Two Helices Against a Nucleotidyltransferase Domain

The surface this binder covers is a greasy patch with an acidic rim. Phenylalanine, leucine, methionine and isoleucine side chains from the target's helices and strands form the patch. Several aspartates and a glutamate surround it, with two histidines and a lone arginine among them. The target is a nucleotidyltransferase domain-containing protein from Alphaproteobacteria, and proteins of this family transfer nucleotides onto other molecules.

Target sequence: MPEPDLSLVREFKRRAEAALPGRIAKVVLYGSRARNDARPDSDWDVAVFVHGKPAAHEQDALSDIGFDLLMEVGEHIHPIALDTARAEEDSWFMETVRRDGRAA

The binder is a 76-residue minibinder, and both of the helices that meet the target are joined by a loop.

Starting binder sequence: NEMEEIIKKIQNLKKYIEVLKEEIKELMKEAPTGDPPPDDMSNIMLHAFIKDLERLEKAEEKLEEELEEAEEEEEQ

This is the structural model for those sequences.
């Protein structure tokens, strides 16, 4: 199986862009769902790259969308907001996102 | 029916609460003392996951209350 199903993450992205207009640069699925080695009950790990430092209320808005989707379709998304400037960072986390990530 | 939908939502929430507890536990293992400090991304993720857990637990509790109310309405 070559690619994970990104339809849920794309719906998340659409809602995120509506809730935070002009803020979203890129939405990237990572973790076991991006690798296609997830268990059926695994969460969907999502990195949300925004322009500039994310504010607390922005993280909260993204998490609220993940909760809404959990109630609607039974799948749990973990969104983490990140400054786009950090995408080039030499860290274990960013290396994982670059290695495994699938852009929605 | 309404009660069956509430039960399914409670079951889903309980499932993801347990998954999230395990993920928090794993993140906490990655921050032992004395090694290179964990990057601030691990701390950002941990904080967000803990808030998510609180959100899920609160929702599960409210759905349990809704289920009890629906059961009482059936007792007429």
């Amino acid at each position: 199986m070559p690619e994970p199903d990104l339809s849920l993450v794309r719906e998340f992205k659409r809602r995120a862009e509506a809730a935070l207009p002009g803020r979203i640069a890129k939405v990237v699925l990572y973790g076991s769902r991006a690798r296609n080695d997830a268990r059926p009950d695994s969460d969907w790990d999502v990195a949300v790259f925004v322009h500039g430092k994310p504010a607390a209320h922005e993280q909260d808005a993204l998490s609220d969308i993940g909760f809404d989707l959990l109630m609607e379709v039974g799948e749990h998304i973990h969104p983490i907001a990140l400054d786009t400037a950090r995408a080039e960072e030499d860290s274990w986390f960013m290396e994982t996102v670059r290695r495994d990530g699938r852009a929605a | 029916n309404e009660m069956e939908e509430i039960i399914k939502k409670i079951q889903n929430l309980k499932k993801y609460i347990e998954v999230l507890k395990e993920e928090i536990k794993e993140l906490m293992k990655e921050a032992p003392t004395g090694d290179p400090p964990p990057d601030d991304m691990s701390n950002i993720m941990l904080h967000a996951f803990i808030k998510d857990l609180e959100r899920l637990e609160k929702a599960e509790e409210k759905l349990e209350e809704e289920l009890e109310e629906a059961e009482e309405e059936e007792e007429q």

On the target, Phe67, Leu70 and Met71 lie on helices, Ile80 and Leu82 on strands, and Phe93 on another helical stretch. The acidic residues include Asp41, Asp43, Asp45, Asp60, Asp64 and Glu75. His76 and His78 sit between these regions, and Arg86 is the positive charge at the site. Every structure and every binding outcome described here was computed, and none was measured in a laboratory. At each step, mutations were made to the best design so far, called the template, and were kept only if the prediction improved.

The first step combined L20A, on the binder's first helix, with A48P, on its second. With L20A and A48P, the binder is expected to bind less tightly, so the template stayed as it was. In the template, the binder's Leu20 packed against the target's His78, while Ala48 made only slight contact with Gln59 and Ile80. The altered binder could not be placed reliably on the target, so its new contacts are unknown. Proline tends to disrupt helices, which may have contributed, but the two mutations were not separated.

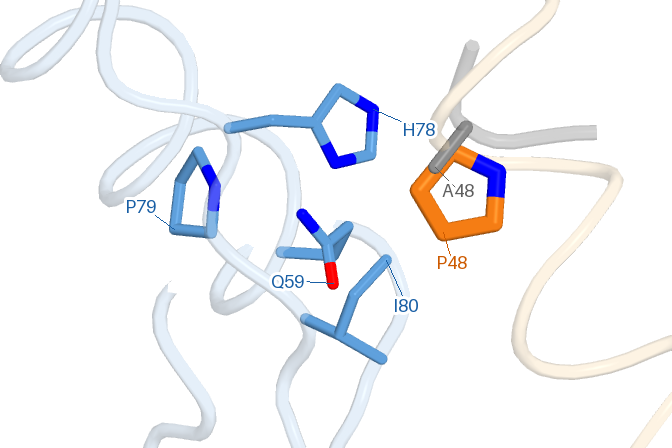
Close-up of A48P, with the old side chain in gray, the new one in orange and the target's Gln59, His78, Pro79 and Ile80 in blue. Throughout, dashed lines are the polar contacts of just the one model drawn; the text follows the consensus of the predictions, so the two can differ.

The second step was A59G, on the binder's second helix. The predicted affinity conferred by A59G exceeds that of the template, and the mutation was carried forward. Ala59 had packed on the target's Phe67, whereas Gly59 only grazed it. Elsewhere, the binder's Glu23 no longer sat close to Asp45, a neighbor of like charge. Less contact at the mutated position does not obviously explain a gain. Perhaps space is tight here and the smallest residue fits best.

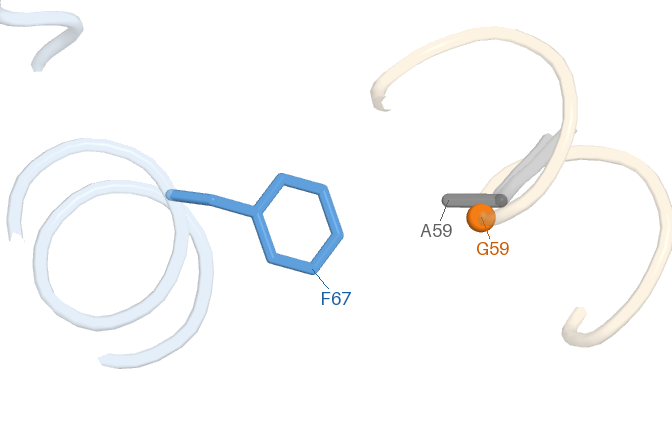
Close-up of A59G beside the target's Phe67.

The third step was L63K, further along the second helix. Binding by the L63K variant trailed far behind that of the template in the prediction, and Leu63 was retained. That leucine had only light contact with the target's Met71, and the lysine variant gave no dependable placement to compare. A likely reason is that a charged side chain is a poor match for nonpolar Met71.

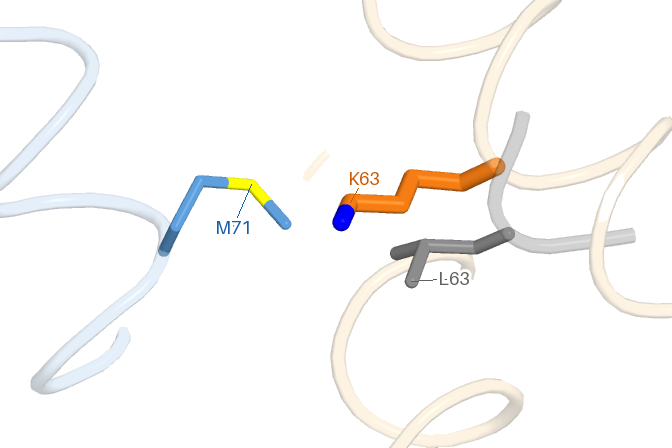
Close-up of L63K beside the target's Met71.

The fourth step paired E23S, on the first helix, with M41Q, near the start of the second. The binder bearing E23S and M41Q was predicted to underperform the template by a wide margin, and neither mutation was kept. Glu23 had been close to the target's Asp43, negative beside negative, while Met41 packed on Leu82 and Phe93. The variant's pose was too uncertain to show what replaced those contacts. Putting a polar glutamine among nonpolar neighbors may have hurt, but the pair cannot be untangled.

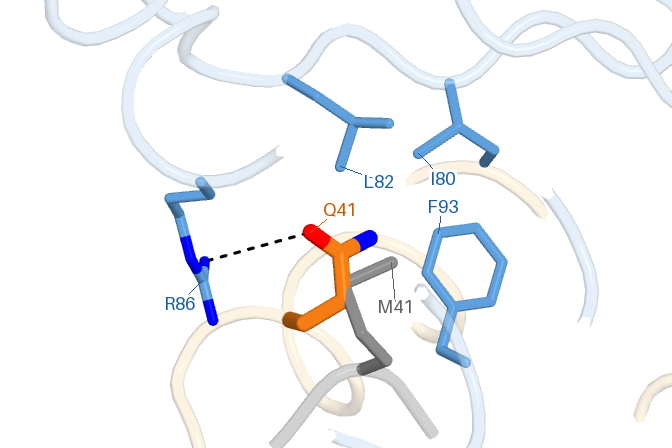
Close-up of M41Q near the target's Ile80, Leu82, Arg86 and Phe93.

The fifth step returned to position 48 with A48N. Following A48N, the complex with the target is predicted to be more stable, and Asn48 joined the template. Where Ala48 had barely reached Gln59 and Ile80, Asn48 packed on the target's Gln59 and hydrogen-bonded to it. Nearby, the binder's Leu20 shifted from His78 to His76, Asp52 came to pack on His78, and Asn12 lost a hydrogen bond to the backbone of Gly74. The gain probably reflects a polar side chain meeting a polar partner.

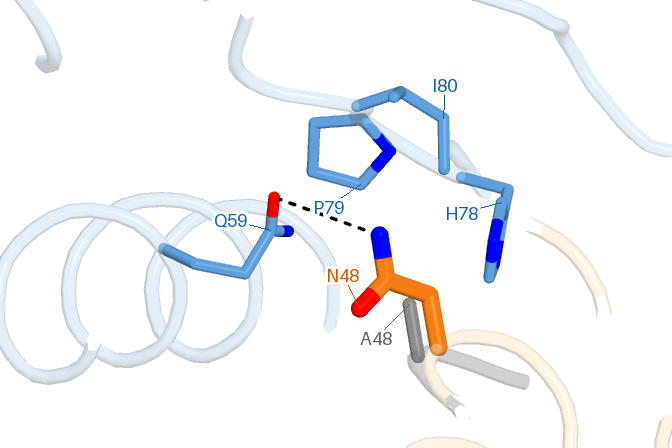
Close-up of A48N near the target's Gln59, His78, Pro79 and Ile80.

The sixth step was R55E, in the middle of the second helix. By prediction, R55E renders the binder much less potent at binding the target, so Arg55 stayed. The arginine had formed a salt bridge with the target's Asp64 and packed on Ser63 and Phe67. Glu55 still packed on Phe67 but now faced Asp64 with the same negative charge. Swapping attraction for repulsion is the likely cause.

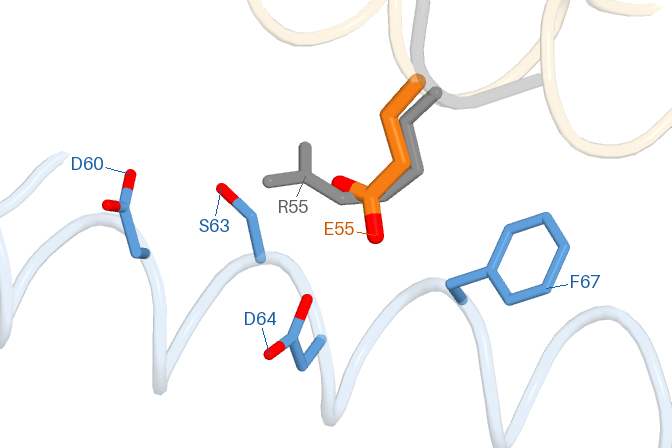
Close-up of R55E near the target's Asp60, Ser63, Asp64 and Phe67.

The seventh step made two mutations on the first helix, Y16F and E23K. With Y16F and E23K, the binder is expected to bind more tightly, and both entered the template. Tyr16 had packed on the target's Leu70 and His76; Phe16 kept those contacts and added Asp43 and Glu75. Glu23 had been near Asp43 with like charge, whereas Lys23 formed salt bridges with both Asp43 and Asp45. The binder's Val19 lost its packing on Asp41. Reversing the charge beside two aspartates plausibly helped, though the contribution of each mutation remains unknown.

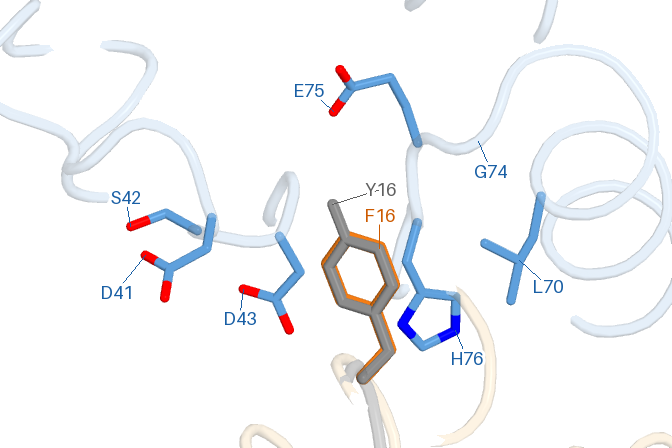
Close-up of Y16F near the target's Asp41, Ser42, Asp43, Leu70, Gly74, Glu75 and His76.

The eighth step brought three mutations together: L13A and K15V on the first helix, and D52V on the second. The predicted affinity conferred by L13A, K15V and D52V exceeds that of the template, and all three were carried forward. Leu13 had packed on the target's Met71, while Ala13 only brushed Leu70. Position 15 touched Asp41 lightly before and after. Asp52 gave up hydrogen bonds to His76 and His78, though Val52 still packed on His78.

Around them, the binder's Phe16 gained packing on Asp41, and Lys23 and Asn48 each gained a hydrogen bond to His78. Leu20 lost its packing on His76, Met45 on Ile80 and Asn48 on Gln59. These mixed changes do not clearly explain the gain, and no single mutation can be credited.

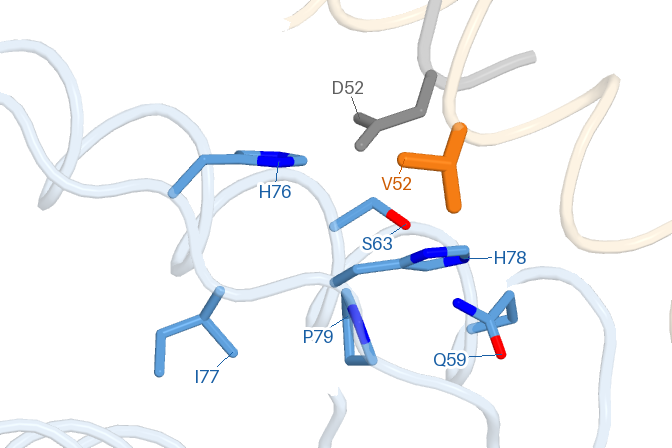
Close-up of D52V near the target's Gln59, Ser63, His76, Ile77, His78 and Pro79.

The ninth step tried L63K again, now on the updated template. Binding by the L63K variant trailed far behind that of the template once more in the prediction, and Leu63 remained. This time the leucine packed firmly on the target's Met71, but the lysine variant again lacked a trustworthy pose. The earlier inference still fits: Met71 favors a nonpolar partner over a charged one.

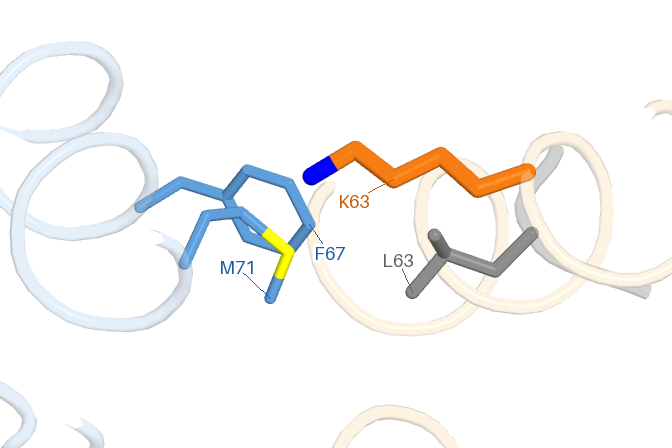
Close-up of L63K, with the variant laid onto the earlier design's pose, near the target's Phe67 and Met71.

The tenth step was K9Q, toward the start of the first helix. The binder bearing K9Q was predicted to underperform the template, and Lys9 was kept. Both residues packed on the target's Met71, and Gln9 even added a hydrogen bond to that residue's backbone. Meanwhile, the binder's Arg55 gained packing and a salt bridge with Asp60 but lost its packing on Phe67. On balance, the contacts do not account for the decline.

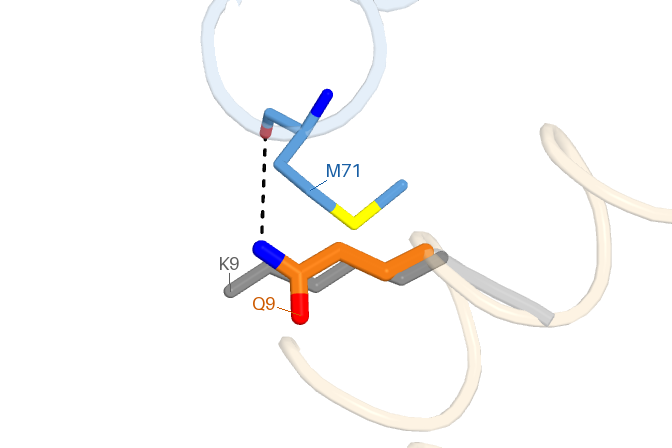
Close-up of K9Q beside the target's Met71.

The eleventh step combined E4A, on the first helix, with M41L and L63K on the second. Following E4A, M41L and L63K, the complex with the target is predicted to be far less stable, and the template was unchanged. Glu4 had no lasting contact with the target, Met41 packed on Leu82 and Phe93, and Leu63 packed on Met71. No reliable pose emerged for the triple variant. Since L63K alone had fared much worse on this same template, it could account for much of the drop; the effects of the other two are unresolved.

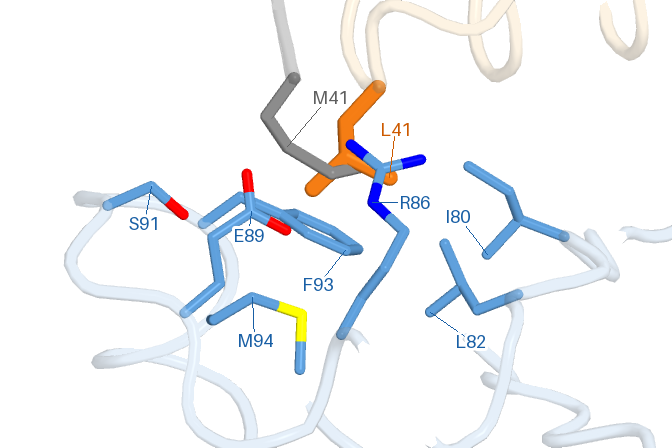
Close-up of M41L near the target's Ile80, Leu82, Arg86, Glu89, Ser91, Phe93 and Met94.

The twelfth step joined K9Q with E60L, on the second helix. By prediction, K9Q and E60L render the binder much less potent at binding the target, and both were dropped. Gln9 still packed on the target's Met71. Glu60 had barely met Phe67, and Leu60 made no lasting contact.

Elsewhere, the binder's Asp40 gained a salt bridge with Arg86 and Asn48 packed on Gln59. Against that, Lys23 lost its hydrogen bond to His78, the backbone of Asp39 lost one to Arg86, and Val52 no longer packed on His78. K9Q alone had cost less, which hints that E60L added to the harm.

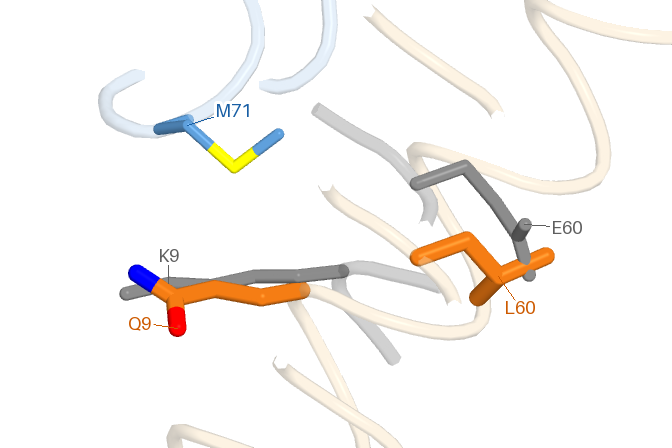
Close-up of K9Q and E60L, with the target's Met71.

The thirteenth step made two conservative swaps on the second helix, V52I and R55K. With V52I and R55K, the binder is expected to bind much less tightly, and the template was left alone. Ile52 packed on the target's His78 just as Val52 had. Lys55 kept the salt bridge with Asp64 and the packing on Ser63, but lost Phe67. The binder's Asn48 gained packing on Gln59 while losing its hydrogen bond to His78, and Lys51 lost its salt bridge with Asp60. Positive charge alone may not be enough at position 55, although the pairing leaves that uncertain.

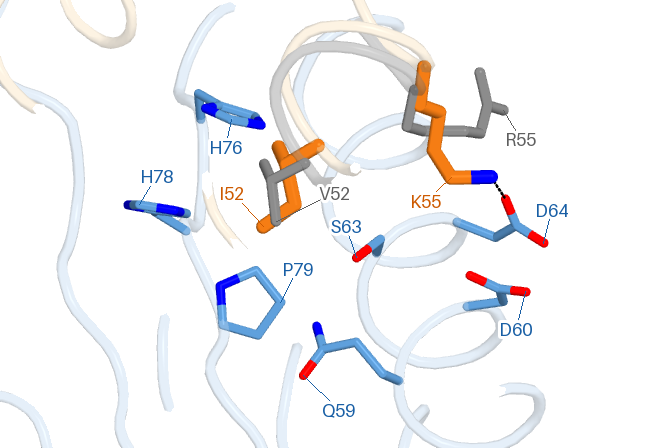
Close-up of R55K and V52I near the target's Gln59, Asp60, Ser63, Asp64, His76, His78 and Pro79.

The fourteenth step was G59T. The predicted affinity conferred by G59T trails far behind that of the template, and Gly59 stayed. Thr59 packed on the target's Phe67 and Met71, where glycine had only grazed Phe67. The binder also gained packing from Asn12 on Gly74, Lys23 on Asp43 and Met45 on Ile80. It lost Phe16's packing on Asp41 and the hydrogen bonds from Lys23 to His78 and from Asn48 to Gln59. The extra bulk at position 59 may have disturbed those better-placed contacts.

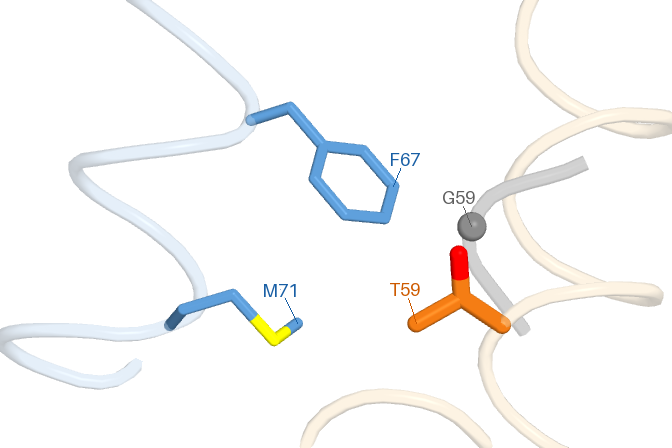
Close-up of G59T near the target's Phe67 and Met71.

The fifteenth step tested M41L by itself. Binding by the M41L variant trailed far behind that of the template in the prediction, so Met41 was retained. Met41 had packed on the target's Leu82 and Phe93; Leu41 held Phe93, lost Leu82, and packed on Arg86 and Met94. Lys23 and Asn48 both lost hydrogen bonds to His78, though they gained packing on His78 and Gln59 respectively. Phe16 let go of Asp41, and Met45 gained Ile80. Both side chains are nonpolar, so the difference may lie in their shape.

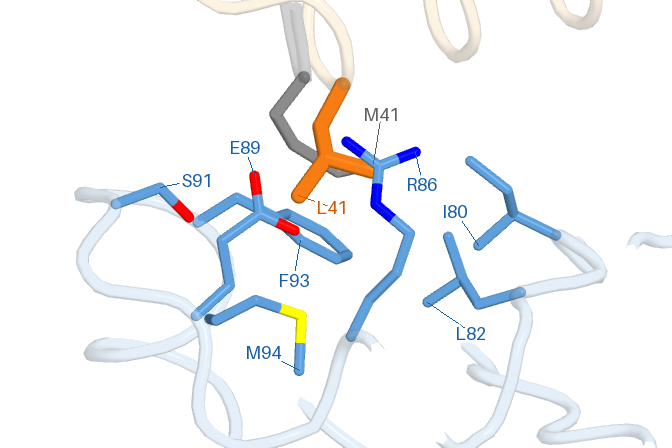
Close-up of M41L near the target's Ile80, Leu82, Arg86, Glu89, Ser91, Phe93 and Met94.

The sixteenth step isolated E60L. The binder bearing E60L was predicted to underperform the template by a wide margin, and Glu60 was kept. Glu60 had only skimmed the target's Phe67, and Leu60 found no lasting partner. The binder's Asp40 gained a salt bridge with Arg86, but Phe16 lost its packing on Asp41, Lys23 its hydrogen bond to His78, and the backbone of Asp39 its hydrogen bond to Arg86. Nothing at position 60 itself explains so large a drop.

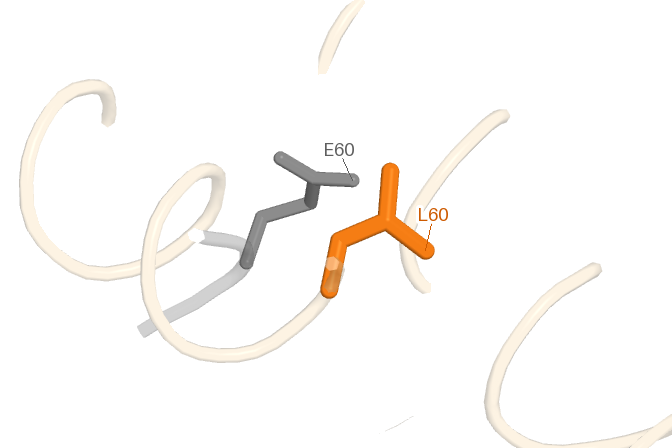
Close-up of E60L, with no target residue close enough to be drawn.

The seventeenth step paired F16K, on the first helix, with G59F, on the second. Following F16K and G59F, the complex with the target is predicted to be far less stable, and the template stood. Lys16 formed a salt bridge with the target's Asp43 and a hydrogen bond to the backbone of Asp41, while still packing on Leu70 and His76. Phe59 packed on Met71.

The binder's Asn12 gained a hydrogen bond to the backbone of Gly74, and Val15 and Val19 packed on Asp41. In exchange, Lys9 lost Met71, and Lys23 lost both its salt bridge with Asp43 and its hydrogen bond to His78. The new lysine may have displaced Lys23 from Asp43, but bulk at position 59 could equally be to blame.

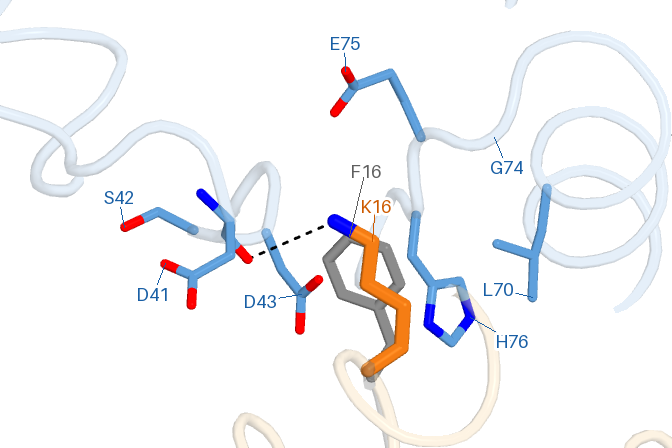
Close-up of F16K near the target's Asp41, Ser42, Asp43, Leu70, Gly74, Glu75 and His76.

The best design overall was the one from the eighth step, carrying L13A, Y16F, K15V, E23K, A48N, D52V and A59G. It is predicted to bind far better than the starting design, and its modelled pose is a confident one.

Final binder sequence: NEMEEIIKKIQNAKVFIEVLKEKIKELMKEAPTGDPPPDDMSNIMLHNFIKVLERLEKGEEKLEEELEEAEEEEEQ

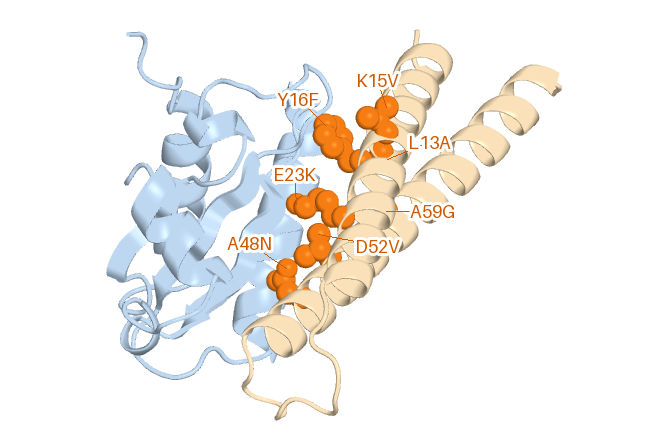
The whole final complex, with the target in pale blue, the binder in pale orange and the side chains that differ from the start as orange spheres.

What this target wants, as far as the predictions show, is a nonpolar core with positive charge at its acidic edges. For the core, they favor methionine at position 41, against the target's Leu82 and Phe93, since even leucine cost a great deal. They also favor leucine at position 63, against Met71, where lysine failed on both templates. Phenylalanine at 16 suits the stretch from Asp43 to His76, though it was only ever changed alongside another residue.

At the edges, the predictions favor arginine at position 55, which bridges to Asp64 and packs on Phe67. Glutamate there was much worse, and lysine was too, albeit together with V52I. Lysine at 23 is well matched to Asp43 and Asp45, but its gain arrived with Y16F. Asparagine at 48 is better supported, having been tested alone: it meets Gln59 and, in the final design, His78 and the backbone of Pro79 as well.

Some positions call for restraint. Glycine is favored at 59, where alanine was worse, threonine much worse, and phenylalanine part of a losing pair. Lysine at 9 and glutamate at 60 are best left alone, even though their contacts do not say why. The predictions advise against negative charge facing the target's aspartates, lysine against Met71, and bulk at position 59. They also caution against counting contacts as proof of progress, because several variants gained new ones and still fell behind.